# Side-chain swaps in an antibody Fv against a Clostridium DUF1659 domain-containing protein

Target, a DUF1659 domain-containing protein from Clostridium: MAANATKFQTTMQLVYTTGKGGNGKDISKTIKFSKVDLSASDDNIYVVGNALASLMSVTVTAIEKVDYSKVLNQ

Starting Fv, numbered sequentially along each chain: VH: EVQLVESGGGLVQPGGSLRLSCAASGFTDDIDNIHWVRQAPGKGLEWVASILIDFGLTSYADSVKGRFTISADTSKNTAYLQMNSLRAEDTAVYYCARLTFYSDRDTGLSLVGFAYWGQGTLVTVSS VL: DIQMTQSPSSLSASVGDRVTITCRASQSIYSALAWYQQKPGKAPKLLIYSASTLQSGVPSRFSGSRSGTDFTLTISSLQPEDFATYYCQQLFFLPFTFGQGTKVEIK

The two are predicted to dock like this:
């Protein structure tokens, strides 16, 4: 009897900044692209994320891959 | 079915203004987007402007920045290209096009490119 | 900006010929390259994406390949409907620049 995690969703996220908050820190926002196949490689995500980031008129600070997993008892 | 239809082309004097429309229908893609690509007579293709409609984010080629404005009216599924301070070198057929993103087990994640184009609308800038 | 150098500018060929068109990127674009066909008075039509993947509905005589920053479109046996102008386009970073085009003419 052991628990394991099974990936069920991957998202690609672009993190960008839009100015300063009340404390002088950058306000960070995220754009999510949820239709990413579970088999997408890091290169896939980098290339597509880079192209999309270049389409944006704001500063993109990160391209993120986020995996969601169910943790189940086998 | 999937369609893009441009309108608004015509003859205009240098320094004048013109607004192009791109009506979109039948799209169910992940990212709602419209791009303008132009082709001067007898010349190649040049990307002009883009809008990511879902996010209201726009980009412009250096050759048109400050003069052209891309916008969208989501209630009408229509994008617009407002062209101001027109010059002779802006003479071209203007196409609207849509980027397609594709993800499956074989490709992983791909930016497919401009899989859908309108028929084009001619803009002529001359005195 | 990423420059796309396409060659040749034009070529003459006969039905049945093998035709090869090349594009060179001024920097690495990975496989972020598309090939388009354009006939007079018509919008471009996507043939190949991600350097080598055939778009749905495009005949299998079209193929694409990559070696580093060099990209090739091949038509294995030219057909009458293939006489057109062909463009490559990089899709790695804005501006999404096109090659200058290759006109394929009847000889």
């Amino acid at each position: 009897m052991a628990a394991n995690a099974t990936k069920f969703q991957t998202t690609m996220q672009l993190v960008y900044t839009t100015g300063k908050g009340g404390n002088g820190k950058d306000i960070s926002k995220t754009i999510k692209f949820s239709k990413v196949d579970l088999s997408a490689s890091d290169d896939n995500i980098y290339v597509v994320g880079n192209a999309l980031a270049s389409l944006m008129s704001v500063t993109v600070t990160a391209i993120e891959k986020v995996d969601y997993s169910k943790v189940l008892n086998q | 079915e999937v369609q893009l239809v441009e309108s608004g082309g015509g003859l205009v004097q240098p320094g004048g203004s013109l607004r192009l429309s791109c009506a979109a229908s039948g799209f169910t893609d992940d990212i709602d987007n419209i791009h303008w690509v132009r082709q001067a007579p007898g010349k190649g293709l040049e990307w002009v402007a883009s809008i990511l409609i879902d996010f209201g984010l726009t980009s412009y080629a250096d050759s048109v920045k400050g003069r052209f404005t891309i916008s969208a009216d989501t209630s009408k599924n229509t994008a617009y290209l407002q062209m101001n301070s027109l010059r002779a070198e802006d003479t071209a057929v203007y196409y609207c096009a849509r980027l397609t993103f594709y993800s499956d087990r074989d490709t992983g994640l791909s930016l497919v490119g401009f899989a859908y184009w309108g028929q084009g609308t001619l803009v002529t800038v001359s005195s | 900006d990423i420059q796309m150098t396409q060659s040749p500018s034009s070529l003459s060929a006969s039905v049945g010929d093998r035709v090869t068109i090349t594009c060179r990127a001024s920097q690495s674009i990975y496989s972020a390259l598309a090939w388009y066909q354009q006939k007079p008075g018509k919008a471009p039509k996507l043939l190949i994406y991600s350097a080598s993947t055939l778009q749905s509905g495009v005949p299998s005589r079209f193929s694409g390949s990559r070696s580093g920053t060099d990209f090739t479109l091949t038509i294995s046996s030219l057909q009458p409907e293939d006489f057109a102008t062909y463009y490559c386009q990089q899709l790695f970073f804005l501006p999404f620049t096109f090659g200058q085009g290759t006109k394929v003419e009847i000889k």

All structures and binding effects described here were computed, not measured.

## VH aspartate 30 to glutamate

Swapping VH aspartate 30 to glutamate gave a variant that outperformed the starting design in silico. In CDR-H1, Asp30 had formed a salt bridge with target Lys35. Glu30 instead lay against target Phe33 and hydrogen-bonded to Ser34 and the backbone of Ser34 and Lys35. The extra methylene probably brought the carboxylate within reach of these partners. The swap was carried forward.

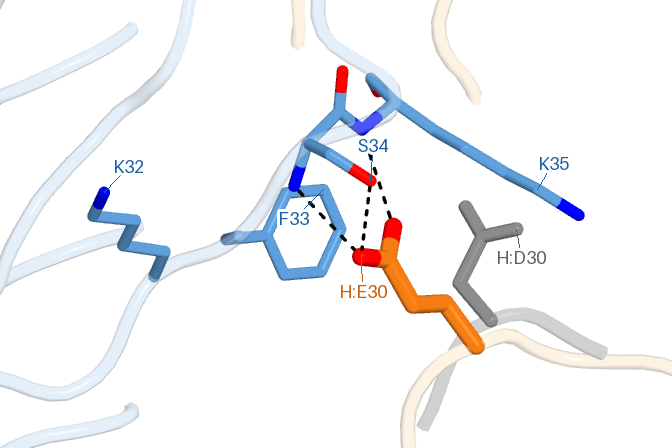
VH aspartate 30 to glutamate, with the old side chain gray, the new one orange and target Phe33, Ser34 and Lys35 blue. These views use one predicted model apiece and draw its polar contacts as dashes; the discussion ignores those that don't recur across predictions.

## VH aspartate 104 to asparagine

With VH aspartate 104 changed to asparagine, the variant ran level with the best design so far and was not kept. Either residue in this CDR-H3 position only grazed target Asp37 and Ser39. Neighboring VH Ser103 gained a hydrogen bond to the backbone of target Lys35, without evident benefit.

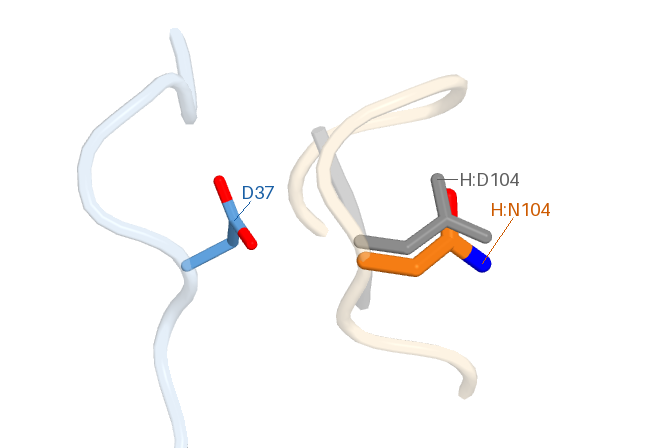
VH aspartate 104 to asparagine, beside target Asp37.

## VL phenylalanine 92 to valine

VL phenylalanine 92 to valine underperformed the best design so far by a wide margin in silico. In CDR-L3, Phe92 had rested against target Tyr46 and Asn50, while its backbone hydrogen-bonded to Asn50. The variant could not be placed reliably on the target. A short, branched valine probably could not cover the helix surface that the ring had reached.

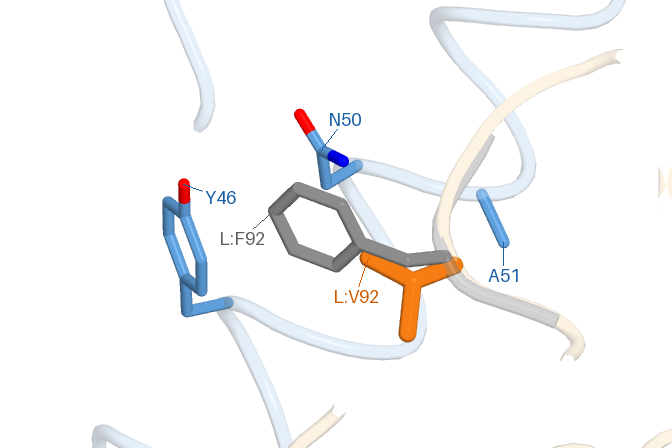
VL phenylalanine 92 to valine, with target Tyr46, Asn50 and Ala51.

## VH aspartate 104 to glutamate

Changing VH aspartate 104 to glutamate made no appreciable difference in silico, so Asp104 stayed. Its marginal contact with target Asp37 and Ser39 gave way to no consistent contact at all. Unlike at VH position 30, the longer acid found no new partner.

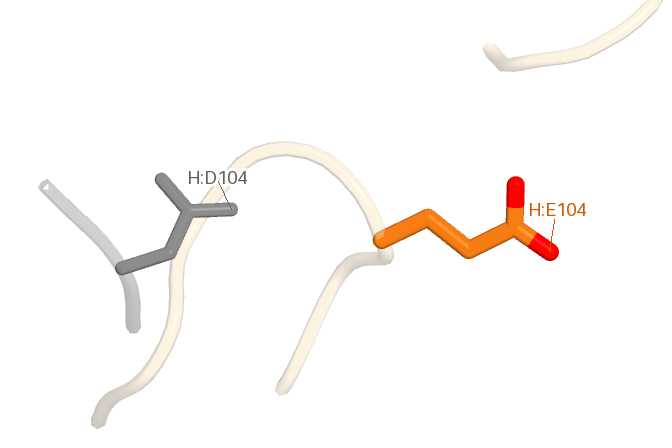
VH aspartate 104 to glutamate, with the old binder laid onto the new pose and no target residue near enough to draw.

## VH serine 103 to histidine

The variant carrying VH serine 103 to histidine underperformed the best design so far in silico. In CDR-H3, Ser103 had hydrogen-bonded to the backbone of target Asp37, whereas His103 leaned against target Lys35. New hydrogen bonds, from VH Thr107 to target Asn44 and from VH Gly108 to target Asp37, apparently did not make up for losing the small polar anchor.

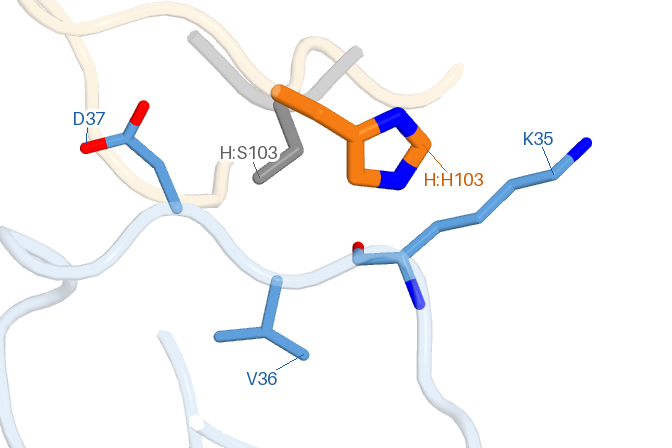
VH serine 103 to histidine, near target Lys35, Val36 and Asp37.

## VL alanine 32 to lysine

In silico, VL alanine 32 to lysine greatly underperformed the best design so far. Ala32, in CDR-L1, had only brushed target Val47, and the variant yielded no dependable model of the complex. A long, charged side chain was probably hard to accommodate against this nonpolar part of the helix.

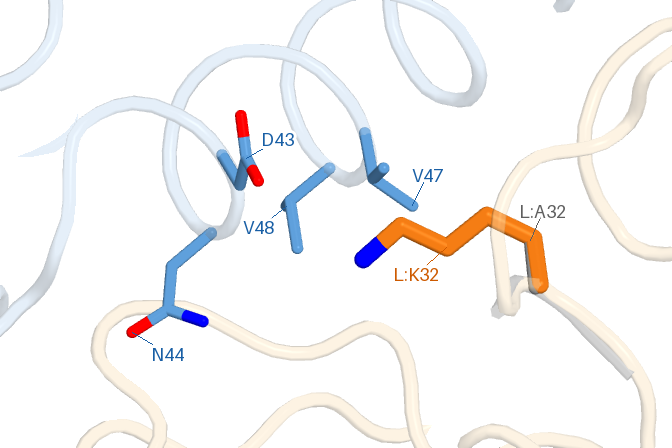
VL alanine 32 to lysine, laid onto the earlier design's pose near target Asp43, Asn44, Val47 and Val48.

## VH serine 59 to phenylalanine

Swapping VH serine 59 to phenylalanine left the variant far behind the best design so far in silico. Ser59, in CDR-H2, had hydrogen-bonded to target Ser57, and the variant's placement was uncertain. Phenylalanine both removed the bonding hydroxyl and added bulk, and either could have contributed.

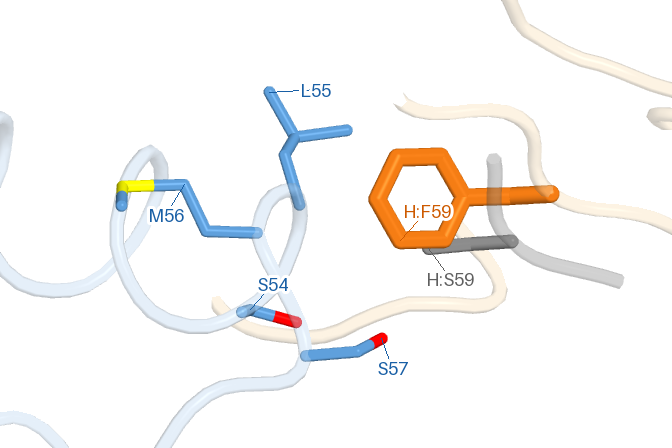
VH serine 59 to phenylalanine, beside target Ser54 through Ser57.

## VH leucine 52 to phenylalanine

VH leucine 52 to phenylalanine heavily underperformed the best design so far in silico. This CDR-H2 leucine had nestled against target Leu55, and no trustworthy pose emerged with the ring in its place. Since both side chains are hydrophobic, size or shape was the likelier problem.

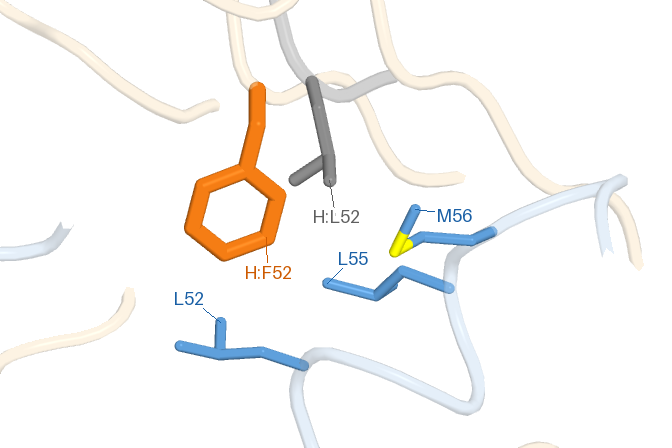
VH leucine 52 to phenylalanine, with target Leu52, Leu55 and Met56.

## VH serine 59 to tyrosine

With VH serine 59 changed to tyrosine, the variant sharply underperformed the best design so far in silico. The complex was too uncertain to show what replaced serine's hydrogen bond to target Ser57. Putting a hydroxyl on the ring did not rescue it, suggesting that this position lacked room for an aromatic.

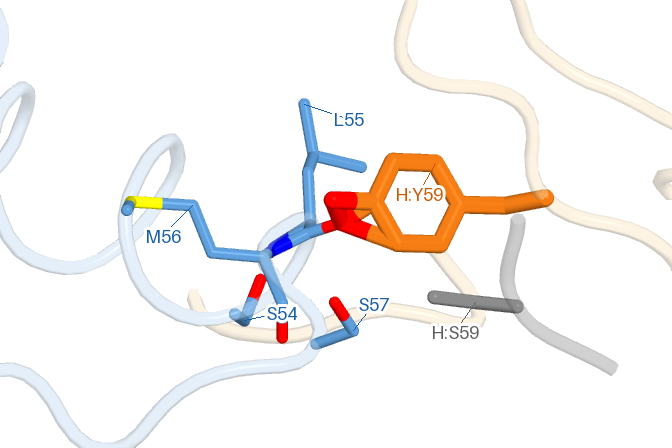
VH serine 59 to tyrosine, beside target Ser54 through Ser57.

## VH phenylalanine 55 to tyrosine

VH phenylalanine 55 to tyrosine roughly matched the best design so far and was not adopted. Both rings sat against target Ile31 from CDR-H2. The added hydroxyl seemed to be tolerated beside this strand but made no new contact.

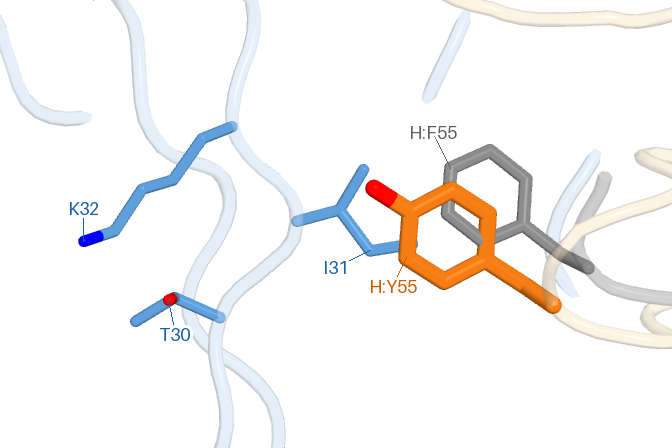
VH phenylalanine 55 to tyrosine, along target Thr30, Ile31 and Lys32.

## VL alanine 32 to phenylalanine

Changing VL alanine 32 to phenylalanine produced a variant that greatly underperformed the best design so far in silico. Alanine had made glancing contact with target Val47, while the variant had no reliable pose. As both a charged and a hydrophobic replacement fared poorly, crowding was the simplest inference: sparse contact need not mean spare room.

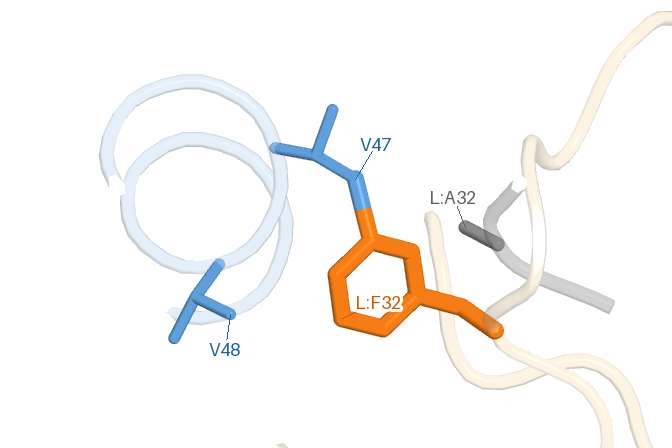
VL alanine 32 to phenylalanine, near target Val47 and Val48.

## VH phenylalanine 101 to tyrosine

In silico, VH phenylalanine 101 to tyrosine fell far short of the best design so far. From CDR-H3, Phe101 had fitted against target Phe33, Val48 and Leu52. The variant could not be modelled with confidence, but its hydroxyl would probably have lacked space or a polar partner in this hydrophobic cluster. The same swap had been harmless at VH position 55.

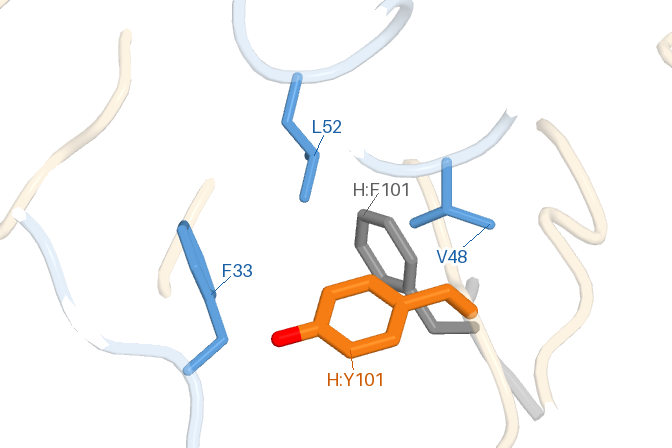
VH phenylalanine 101 to tyrosine, among target Phe33, Val48 and Leu52.

## VH leucine 57 to phenylalanine

VH leucine 57 to phenylalanine outperformed the best design so far in silico and was kept alongside VH Glu30. In CDR-H2, Leu57 had contacted only target Met56, whereas Phe57 also reached Tyr16 and Val58. The broader ring probably covered this hydrophobic patch more fully. Elsewhere, VH Ser103 gained a hydrogen bond to the backbone of target Lys35, and VH His35 lost contact with target Leu55.

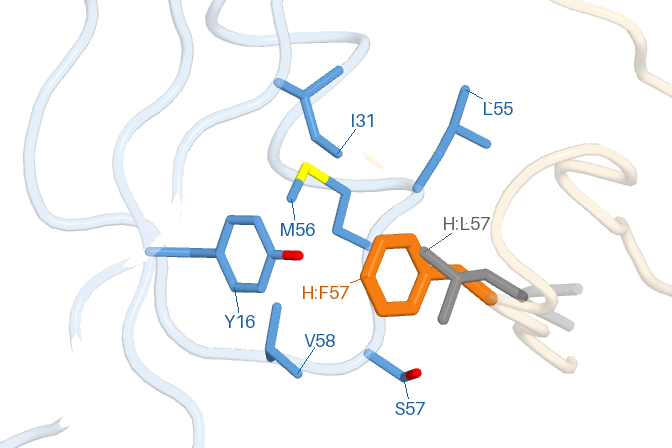
VH leucine 57 to phenylalanine, with target Tyr16, Ile31, Met56 and Val58.

## VH aspartate 104 to asparagine, with VH Phe57 present

Retried on the updated design, VH aspartate 104 to asparagine performed on a par with the best design so far and was left out. Both side chains again merely skimmed target Asp37 and Ser39, suggesting that charge here mattered little.

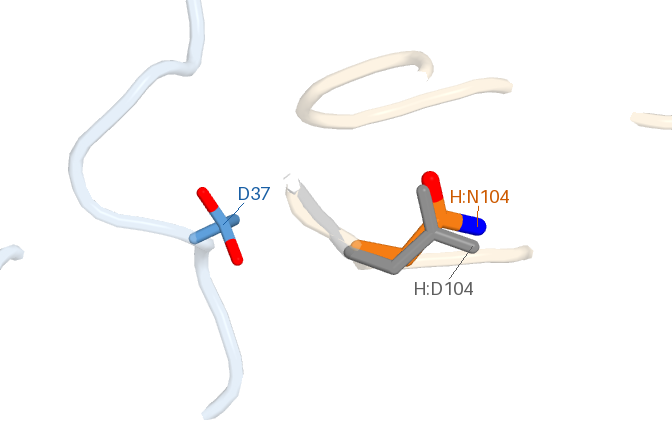
VH aspartate 104 to asparagine, next to target Asp37.

## VL leucine 94 to alanine

The variant with VL leucine 94 changed to alanine outperformed the best design so far in silico and replaced it. In CDR-L3, Ala94 still touched target Ser54 and hydrogen-bonded to it through its own backbone, but gave up leucine's contact with target Leu55. VH His35 regained contact with Leu55, and VH Ser59 settled against that residue while losing a hydrogen bond to its backbone. Trimming the VL side chain may have let Leu55 seat better against VH.

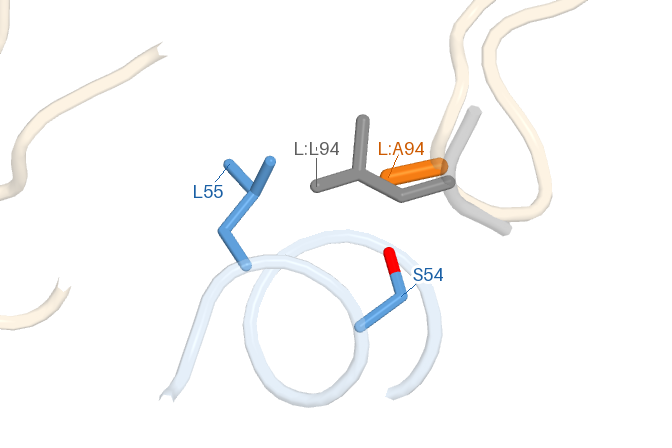
VL leucine 94 to alanine, beside target Ser54 and Leu55.

## VH serine 103 to asparagine

VH serine 103 to asparagine came out about even with the best design so far and was not retained. Unlike histidine, Asn103 preserved the hydrogen bonds to the backbone of target Lys35 and Asp37, and it also touched Val36. VH Leu111 gained contact with target Val47, but VH Glu30 lost its interactions with target Phe33 and Ser34. The gains and losses may have cancelled.

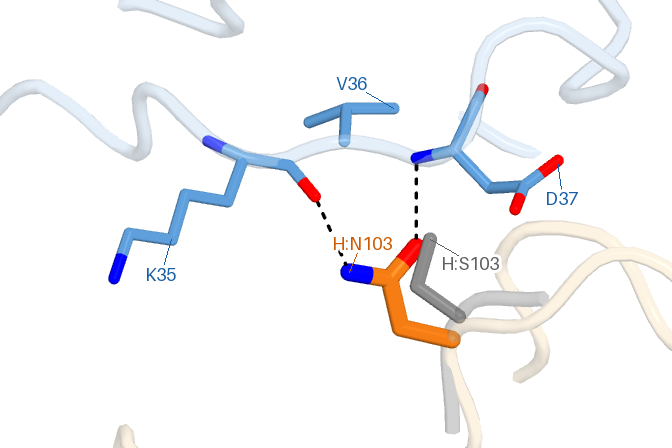
VH serine 103 to asparagine, near target Lys35, Val36 and Asp37.

## VL phenylalanine 93 to leucine

Swapping VL phenylalanine 93 to leucine left performance essentially unchanged in silico, so Phe93 remained. Its ring had lain against target Ser54 from CDR-L3, whereas leucine scarcely reached Asn50 and Ser54. That ring contact apparently contributed little.

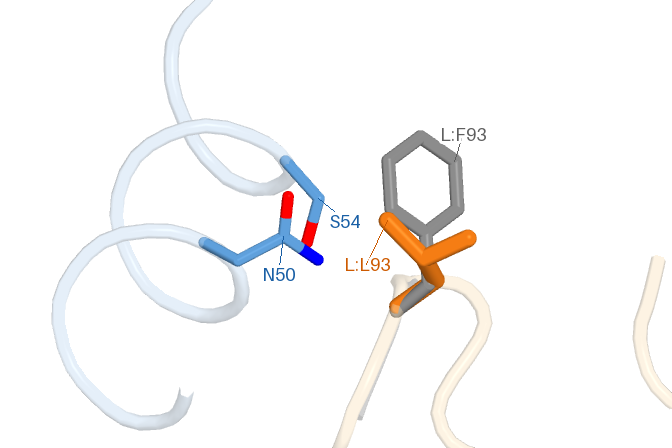
VL phenylalanine 93 to leucine, with target Asn50 and Ser54.

## The resulting design

The best design overall combined VH aspartate 30 to glutamate, VH leucine 57 to phenylalanine and VL leucine 94 to alanine. It far outperformed the starting design in silico, and its interface was predicted with moderate confidence.

Final sequence: VH: EVQLVESGGGLVQPGGSLRLSCAASGFTDEIDNIHWVRQAPGKGLEWVASILIDFGFTSYADSVKGRFTISADTSKNTAYLQMNSLRAEDTAVYYCARLTFYSDRDTGLSLVGFAYWGQGTLVTVSS VL: DIQMTQSPSSLSASVGDRVTITCRASQSIYSALAWYQQKPGKAPKLLIYSASTLQSGVPSRFSGSRSGTDFTLTISSLQPEDFATYYCQQLFFAPFTFGQGTKVEIK

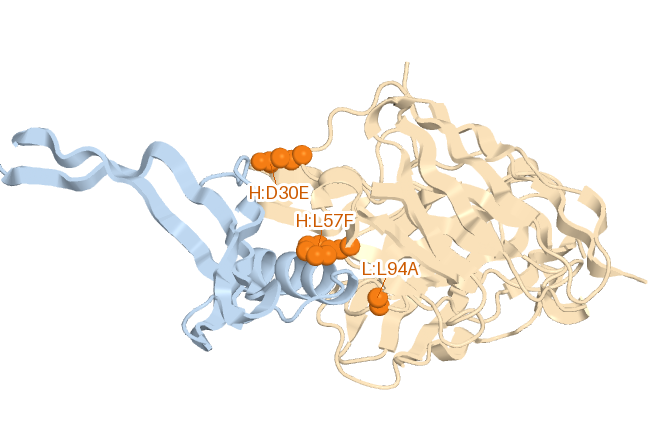
The whole final complex, with the target pale blue, the binder pale orange and the side chains that differ from the start as orange spheres.

## What the predictions favored

The predictions favored hydrophobic cover for the target's nonpolar surface: VH Phe101 against target Phe33, Val48 and Leu52, VH Phe57 against Tyr16, Met56 and Val58, and VL Phe92 along Tyr46. Target Leu55 was best served by leucine at VH 52 and small residues at VH 59 and VL 94. VH Leu109, VL Tyr30 and VL Phe96 also lined the interface but were never varied.

Along the target loop from Ser34 to Asp37, the predictions preferred polar side chains able to reach the backbone: glutamate at VH 30, and serine or asparagine at VH 103. VH 55, VH 104 and VL 93 tolerated the conservative swaps tried.

The changes predicted to be unfavorable were added bulk at VL 32, VH 52 or VH 59, a ring hydroxyl at VH 101, histidine at VH 103, and valine in place of the ring at VL 92.